# Fitting a minibinder to an ArsR family regulator

This site on an ArsR family transcriptional regulator from Micromonospora posed a problem of mixed chemistry. Leucines, valines and a phenylalanine lay among arginines and a lysine, so a partner had to cover nonpolar surface while leaving positive charges solvated or paired.

Target sequence: MTTAVEVDRVFVALADPTRRRVLELLGRSPSTASALARELPVTRQGILKHLGVLRASGLVTGVRAGREVRFQVRPESLVATASWMTSLAATWDERLALLKRQAEQS

The starting binder, a helical protein of 75 residues: EKKISKEDREDAKALLLSFVENPEFFSIDELVGQAKFVAENYNLSKKQLLDIIDELAKTNPENRKRLIELKKKLA

Predicted complex (target, then binder):
């Protein structure tokens, strides 16, 4: 069950294009802040700022792997958010279909 | 007794402040998690983390109340 608060936090986290790029990279494979900083024009500290927001939003998790934390995507929150968006779009499609039928029947 | 470089300590301090300065996204209870996130990623002891919070509270009057409360929750 997805709450409105959980969805709100996911959207706030995803509003930043750098955070979306971080998620894309993590979706390809789990990674560290140092490795992500080599892929993006952002310092390691800047990457950690984005990861902190993503973790607080439930979109990533991390486990210590030696000297650094290895981060990965938590798919549950993404699936729930995508399902919410799909349901919203389906509602709009139903309204458009109803309006179309009414116009054709007039 | 873990040694942290001056640069890493300043980076950790700046990172923690950035979370504290974002009250629309981080409640005080969520800041506890963010402080632990900072400590984990910079390998800070609890004492080192609390020392950083004290320093930020002294130098950031607009965030002082939230920083003091964060310290109490972490203690």
């Amino acid at each position: 069950m997805t709450t409105a608060v959980e969805v709100d936090r996911v959207f706030v986290a995803l509003a930043d294009p750098t955070r979306r790029r971080v998620l894309e990279l993590l979706g390809r494979s789990p990674s560290t802040a140092s490795a992500l900083a080599r892929e993006l024009p952002v310092t390691r500290q800047g990457i950690l700022k984005h990861l902190g927001v993503l973790r607080a939003s439930g979109l990533v998790t991390g486990v210590r792997a030696g000297r650094e934390v290895r981060f990965q995507v938590r798919p549950e929150s993404l699936v729930a958010t995508a399902s919410w968006m799909t349901s919203l779009a389906a509602t709009w499609d139903e309204r458009l279909a109803l309006l179309k039928r009414q116009a054709e029947q007039s | 007794e873990k040694k942290i470089s001056k640069e890493d300590r300043e980076d950790a301090k700046a990172l923690l402040l950035s979370f504290v300065e974002n009250p629309e996204f981080f409640s005080i209870d969520e800041l506890v998690g963010q402080a632990k996130f900072v400590a984990e990623n910079y390998n800070l002891s609890k004492k080192q983390l609390l020392d950083i919070i004290d320093e930020l509270a002294k130098t950031n009057p607009e965030n002082r109340k939230r920083l003091i409360e964060l310290k109490k929750k972490l203690a």

All structures and outcomes here were computed, and none was confirmed by experiment.

## Q34W

Predicted binding after Q34W was far worse than that of the starting design. The binder's Gln34, in helix 2, had hydrogen-bonded to target Arg55 and the Gly52 backbone. With tryptophan, no reliable pose emerged, perhaps because the bulky indole could not reproduce that close polar fit.

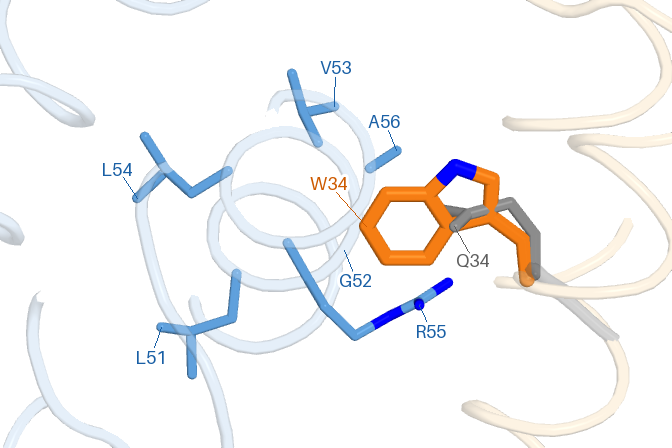
Q34W laid onto the earlier pose near target Gly52 and Arg55, with the old side chain gray, the new one orange and target residues blue. Throughout, dashed lines are the polar contacts of just the one model drawn; a bond that most other predictions lack is treated as absent in the text.

## L15K+S18P+F25M+F37L

L15K+S18P+F25M+F37L was expected to weaken binding greatly, and the binder could not be placed with confidence. Its Phe37 had covered target Leu48, Leu51, Gly52, Arg55 and Phe71. Losing that ring, putting lysine beside target Lys49 and introducing proline into helix 1 were all plausible causes.

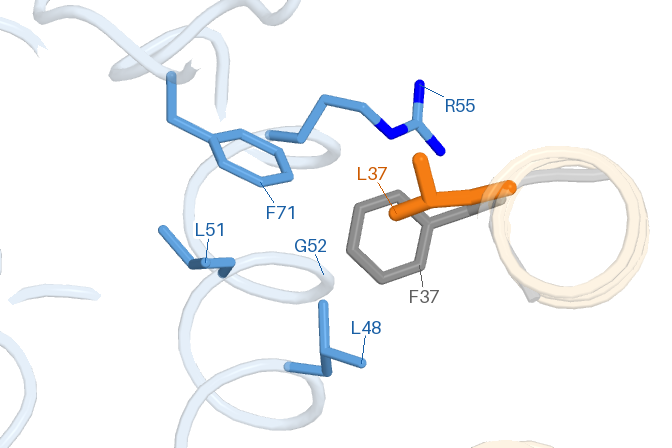
F37L overlaid on the earlier pose among target Leu48, Leu51, Arg55 and Phe71.

## A14T+L15D+F37L+Y42M

The predicted effect of A14T+L15D+F37L+Y42M was much weaker binding. Binder Leu15, Phe37 and Tyr42 had all rested against target Leu48. Replacing them together may have dismantled its nonpolar cover, though there was no trustworthy complex to inspect.

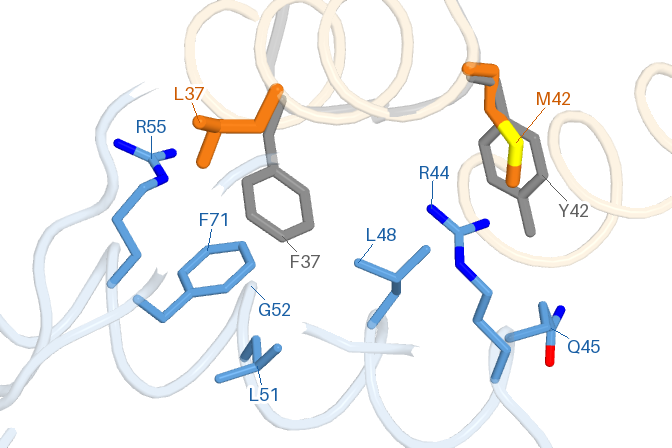
F37L and Y42M on the earlier pose, near target Gln45, Leu48 and Phe71.

## F25L+F26Y

For F25L+F26Y, the computation gave weaker binding. In the binder's first loop, Leu25 kept the backbone hydrogen bond to target Arg9 but lost the ring's packing against Arg9, Val12 and Val53. Binder Tyr26 only grazed target Val53, where phenylalanine had packed. The looser fit probably explained the loss.

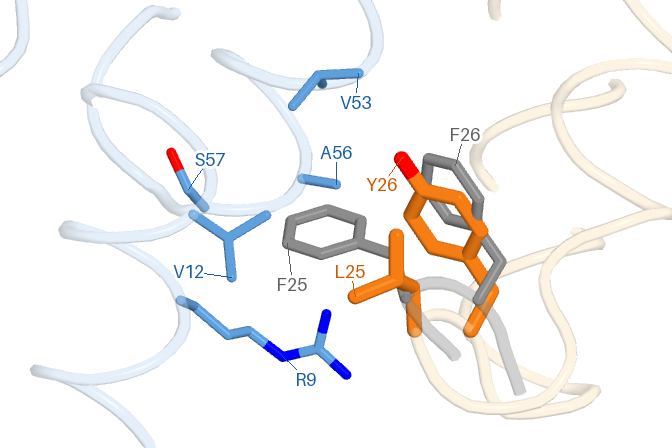
F25L and F26Y beside target Arg9, Val12, Val53 and Ala56.

## L15V+I53A

In the model, L15V+I53A strengthened the interface, and this variant became the working design. Binder Val15 reached target Gln45, Leu48 and Lys49 as leucine had, while binder Asp11 gained a hydrogen bond to that same glutamine. A shorter side chain may have let helix 1 settle better. Binder position 53, in helix 3, made no lasting contact but could have contributed indirectly.

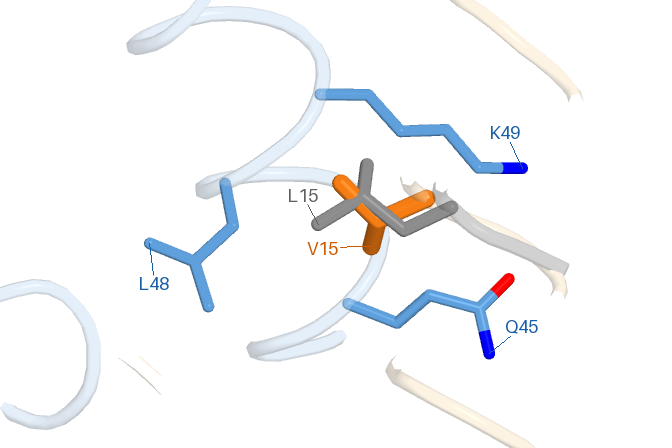
L15V against target Gln45, Leu48 and Lys49.

## S27D

After S27D, modelled binding was worse than that of the working design. Neither side chain at this loop position engaged the target steadily. Binder Glu30 and Gln34 actually gained packing against target Ala56 and Gly52, respectively, so the contacts did not explain the decline.

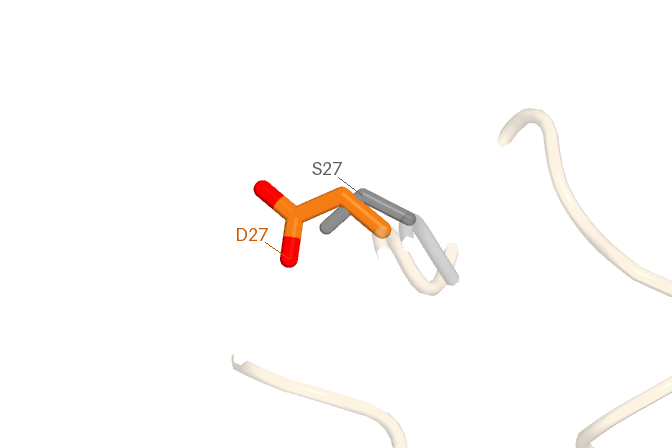
S27D, with no target residue near enough to draw.

## S27D+D29K+E30M+K65A

S27D+D29K+E30M+K65A was predicted to strengthen binding, and all four edits were carried forward. Binder Glu30 had formed a salt bridge with target Arg9; methionine instead lay against Arg9 and Ala56. Binder Asp27 just brushed that arginine, and positions 29 and 65 had no steady contact. Nonpolar packing may have outweighed an exposed ion pair, but only S27D had been tried alone, unfavorably.

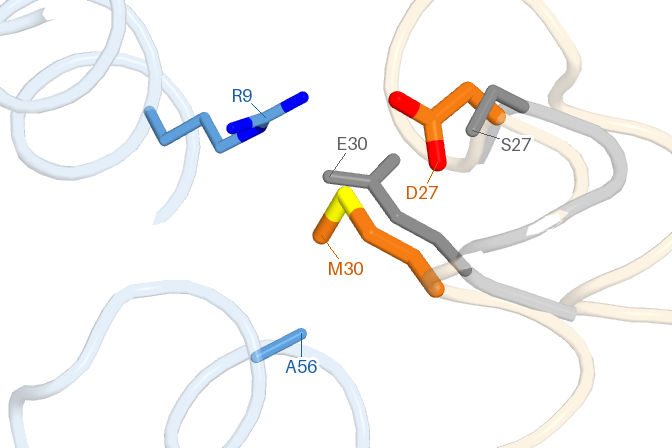
E30M and S27D near target Arg9 and Ala56.

## N43E

The expected effect of N43E was far weaker binding. Binder Asn43, in the loop after helix 2, had hydrogen-bonded to target Arg64. Glutamate might seem a natural partner for arginine, yet the pose became uncertain, suggesting that length and geometry mattered more than charge.

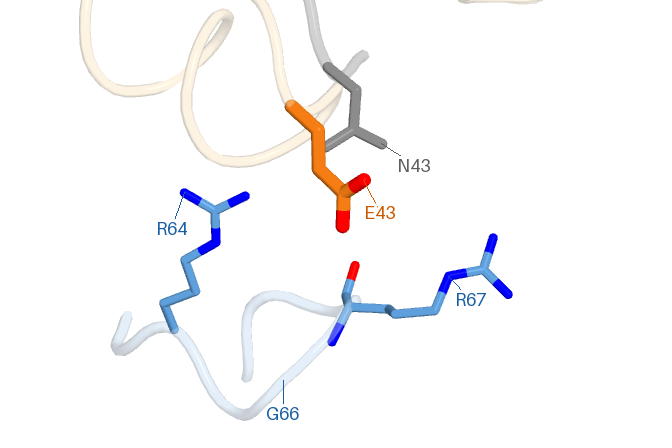
N43E near target Arg64, Gly66 and Arg67.

## E40H+N41W

E40H+N41W gave much weaker computed binding, with no dependable pose. The backbones of binder Glu40 and Asn41 had hydrogen-bonded to target Arg64 and Arg44, respectively, and both residues had touched target Val69. Rings may have crowded this end of helix 2.

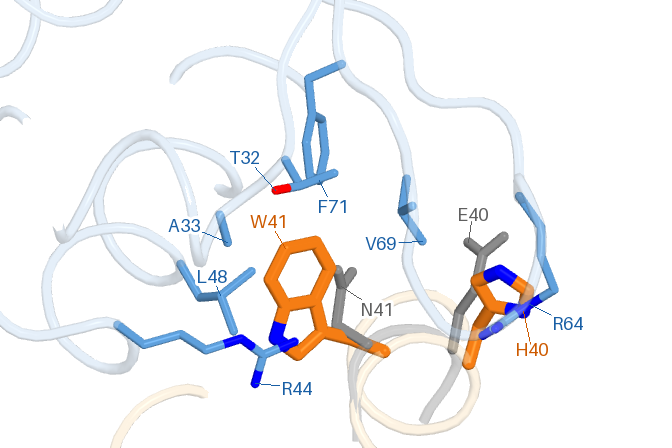
N41W and E40H laid onto the earlier pose near target Arg44, Arg64 and Val69.

## M30V+F37S

The model had M30V+F37S weakening the interface severely and leaving its arrangement unresolved. Serine could hardly fill the space that binder Phe37 had occupied between target Leu48 and Arg55, and valine probably lacked methionine's reach toward target Arg9 and Ala56.

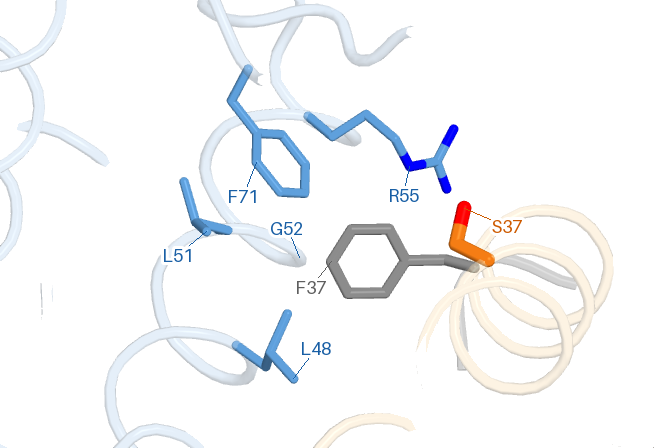
F37S on the earlier pose, facing target Leu48, Gly52, Arg55 and Phe71.

## E24D

With E24D, predicted binding was better than that of the working design, and the edit was kept. Neither acid touched the target consistently, so the contacts offered no explanation. An effect on the shape of the binder's loop was one possibility.

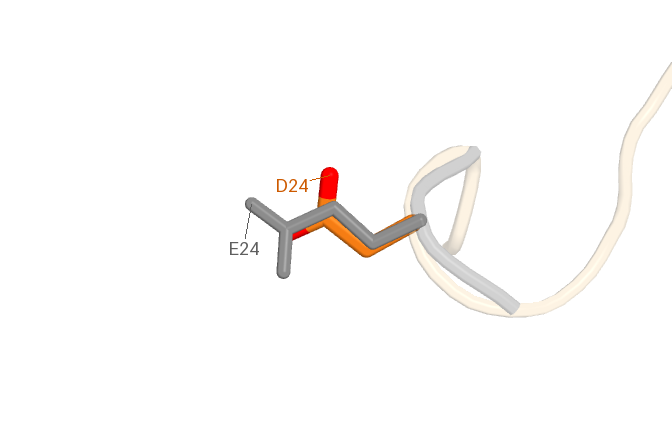
E24D, with no target residue within drawing range.

## D11E+F19Y+Q34F+N43S

D11E+F19Y+Q34F+N43S was expected to weaken binding sharply and yielded no convincing complex. Binder Asp11, Gln34 and Asn43 had hydrogen-bonded to target Gln45, Gly52 and Arg64, respectively, while binder Phe19 had lain against target Lys49 and Gly52. Disturbing three polar contacts at once was a likely cause.

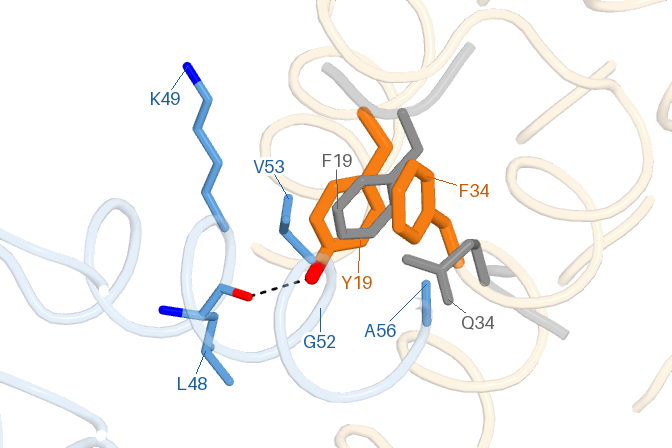
F19Y and Q34F around target Lys49, Gly52 and Val53.

## V15L+F37Y+N41D+Y42F

The modelled effect of V15L+F37Y+N41D+Y42F was far weaker binding. The binder shifted, and its Tyr37 retained only target Arg55 from the patch that phenylalanine had covered. Binder Asp41 formed a salt bridge with that arginine, and acids in helix 1 paired with target Arg44 and Arg64. These ion pairs apparently could not repay the lost packing, which extended to target Gln45 and Lys49.

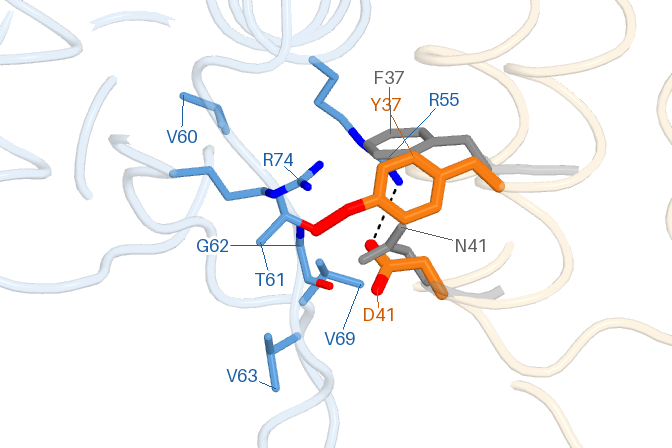
F37Y and N41D near target Arg55 and Val69, with the old binder laid onto the new pose.

## A14Q+N41W

For A14Q+N41W, computed binding fell steeply and the pose was unreliable. Binder Ala14 had sat against target Gln45, and binder Asn41 against target Leu48 and Val69. Both edits added bulk, so crowding was plausible, although N41W was again not isolated.

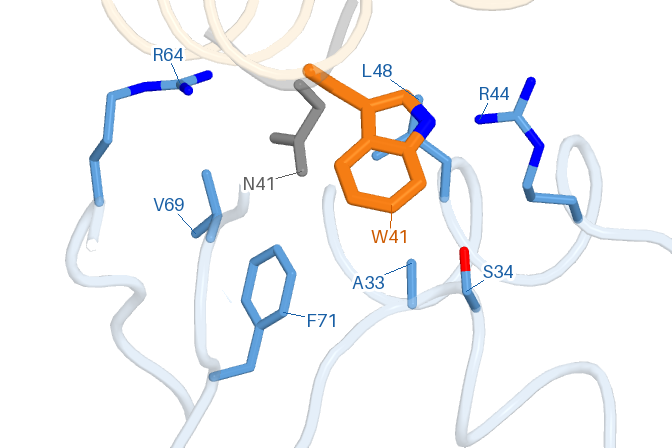
N41W among target Arg44, Leu48, Val69 and Phe71.

## R9W+L17M

In the model, R9W+L17M left the interface about as strong as before, and the edits were not kept. Binder positions 9 and 17, in helix 1, made no persistent target contact before or after, which probably explained their tolerance.

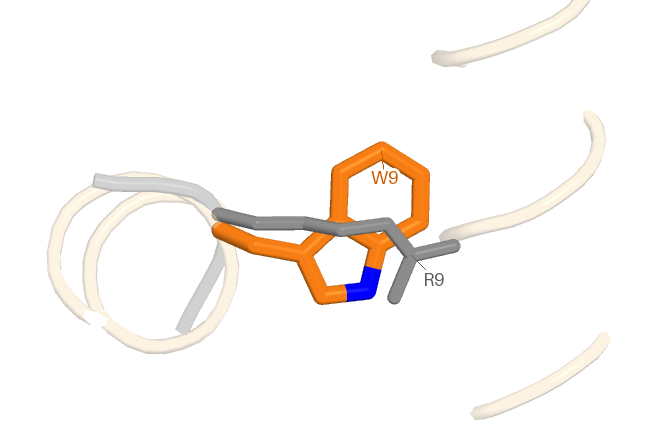
The binder's R9W, with no target residue close enough to show.

## V15P+F25V+E40D+Y42M

Predicted binding after V15P+F25V+E40D+Y42M was far below that of the working design, with no credible placement. All four positions had touched the target. Proline may have distorted helix 1, and valine was unlikely to span target Arg9, Val12 and Val53 as binder Phe25 had.

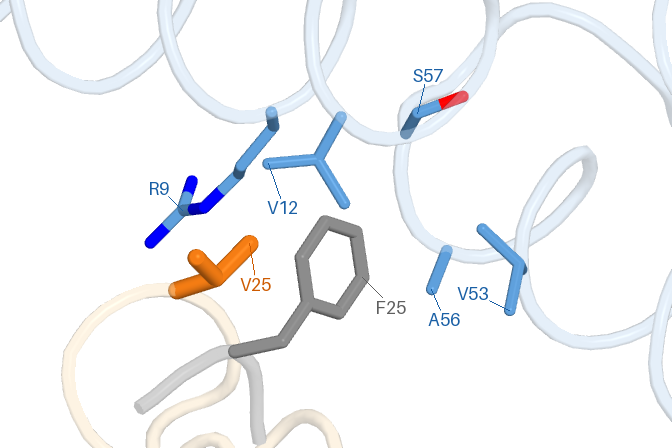
F25V beside target Arg9, Val12 and Val53.

## V15L+F26Y+M30E+V38T

V15L+F26Y+M30E+V38T was expected to weaken binding greatly, and its pose was in doubt. It reversed two retained edits and added a hydroxyl to binder Phe26, which had rested on target Val53 and Ala56. Binder Val38 had no steady contact, but threonine there might have unsettled helix 2. These effects could not be separated.

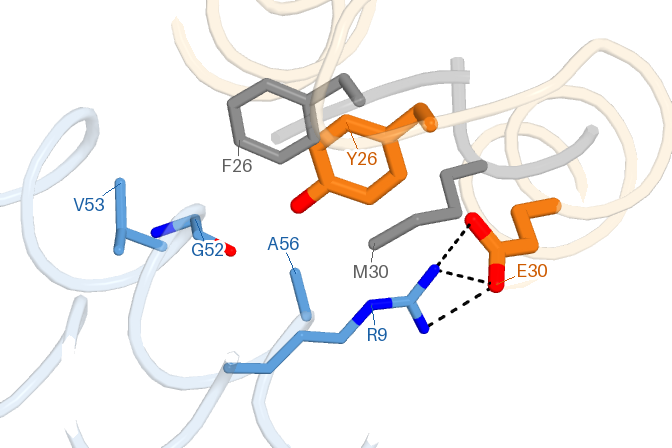
F26Y and M30E near target Arg9, Val53 and Ala56.

## V15L+F25L+F37W+K72D

The predicted effect of V15L+F25L+F37W+K72D was much weaker binding. In a shifted pose, binder Trp37 hydrogen-bonded to the backbone of target Gly62 but abandoned Leu48, Leu51 and Gly52. Binder Leu15 lost target Gln45 and Lys49, binder Leu25 lost target Val53, and binder position 72 remained outside the interface. The larger ring may have helped pull the binder out of register.

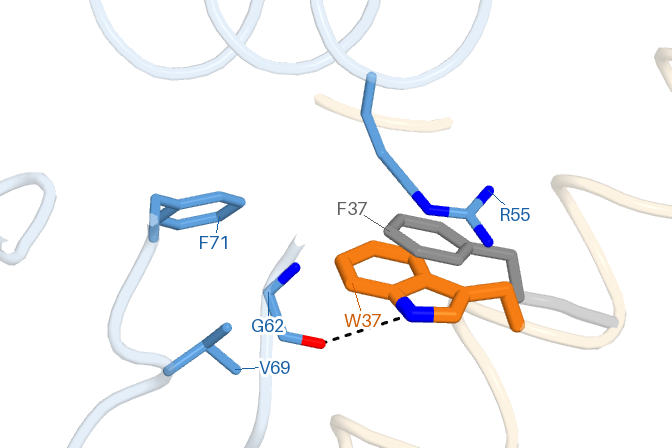
F37W near target Arg55, Gly62, Val69 and Phe71, with the old binder laid onto the new pose.

## The resulting design

The best design carried L15V+E24D+S27D+D29K+E30M+I53A+K65A. Its interface was confidently modelled, and its predicted binding was far better than at the start.

Final sequence: EKKISKEDREDAKAVLLSFVENPDFFDIKMLVGQAKFVAENYNLSKKQLLDIADELAKTNPENRARLIELKKKLA

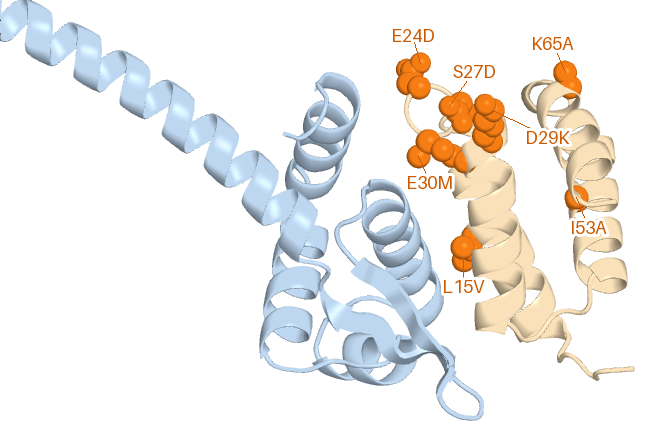
The whole final complex, with the target pale blue, the binder pale orange and side chains that differ from the start as orange spheres.

## What this target wanted

The predictions favored a nonpolar center, with binder Phe37 over the patch around target Leu48 and Gly52, flanked by binder Phe19, Tyr42 and a compact Val15. They also favored binder Phe25, Phe26 and a flexible Met30 covering target Arg9, Val12, Val53 and Ala56. Hydrogen bonds from binder Asp11, Gln34 and Asn43, and from the backbone at positions 40 and 41, completed the fit.

The clearest things to avoid were tryptophan at binder position 34 and glutamate at 43, each tested alone. Combined edits also argued against replacing Phe37, shrinking Phe25, enlarging Asn41 or putting charge or proline at 15. Despite the target's many arginines, the predictions favored preserving close packing and existing hydrogen bonds over collecting salt bridges.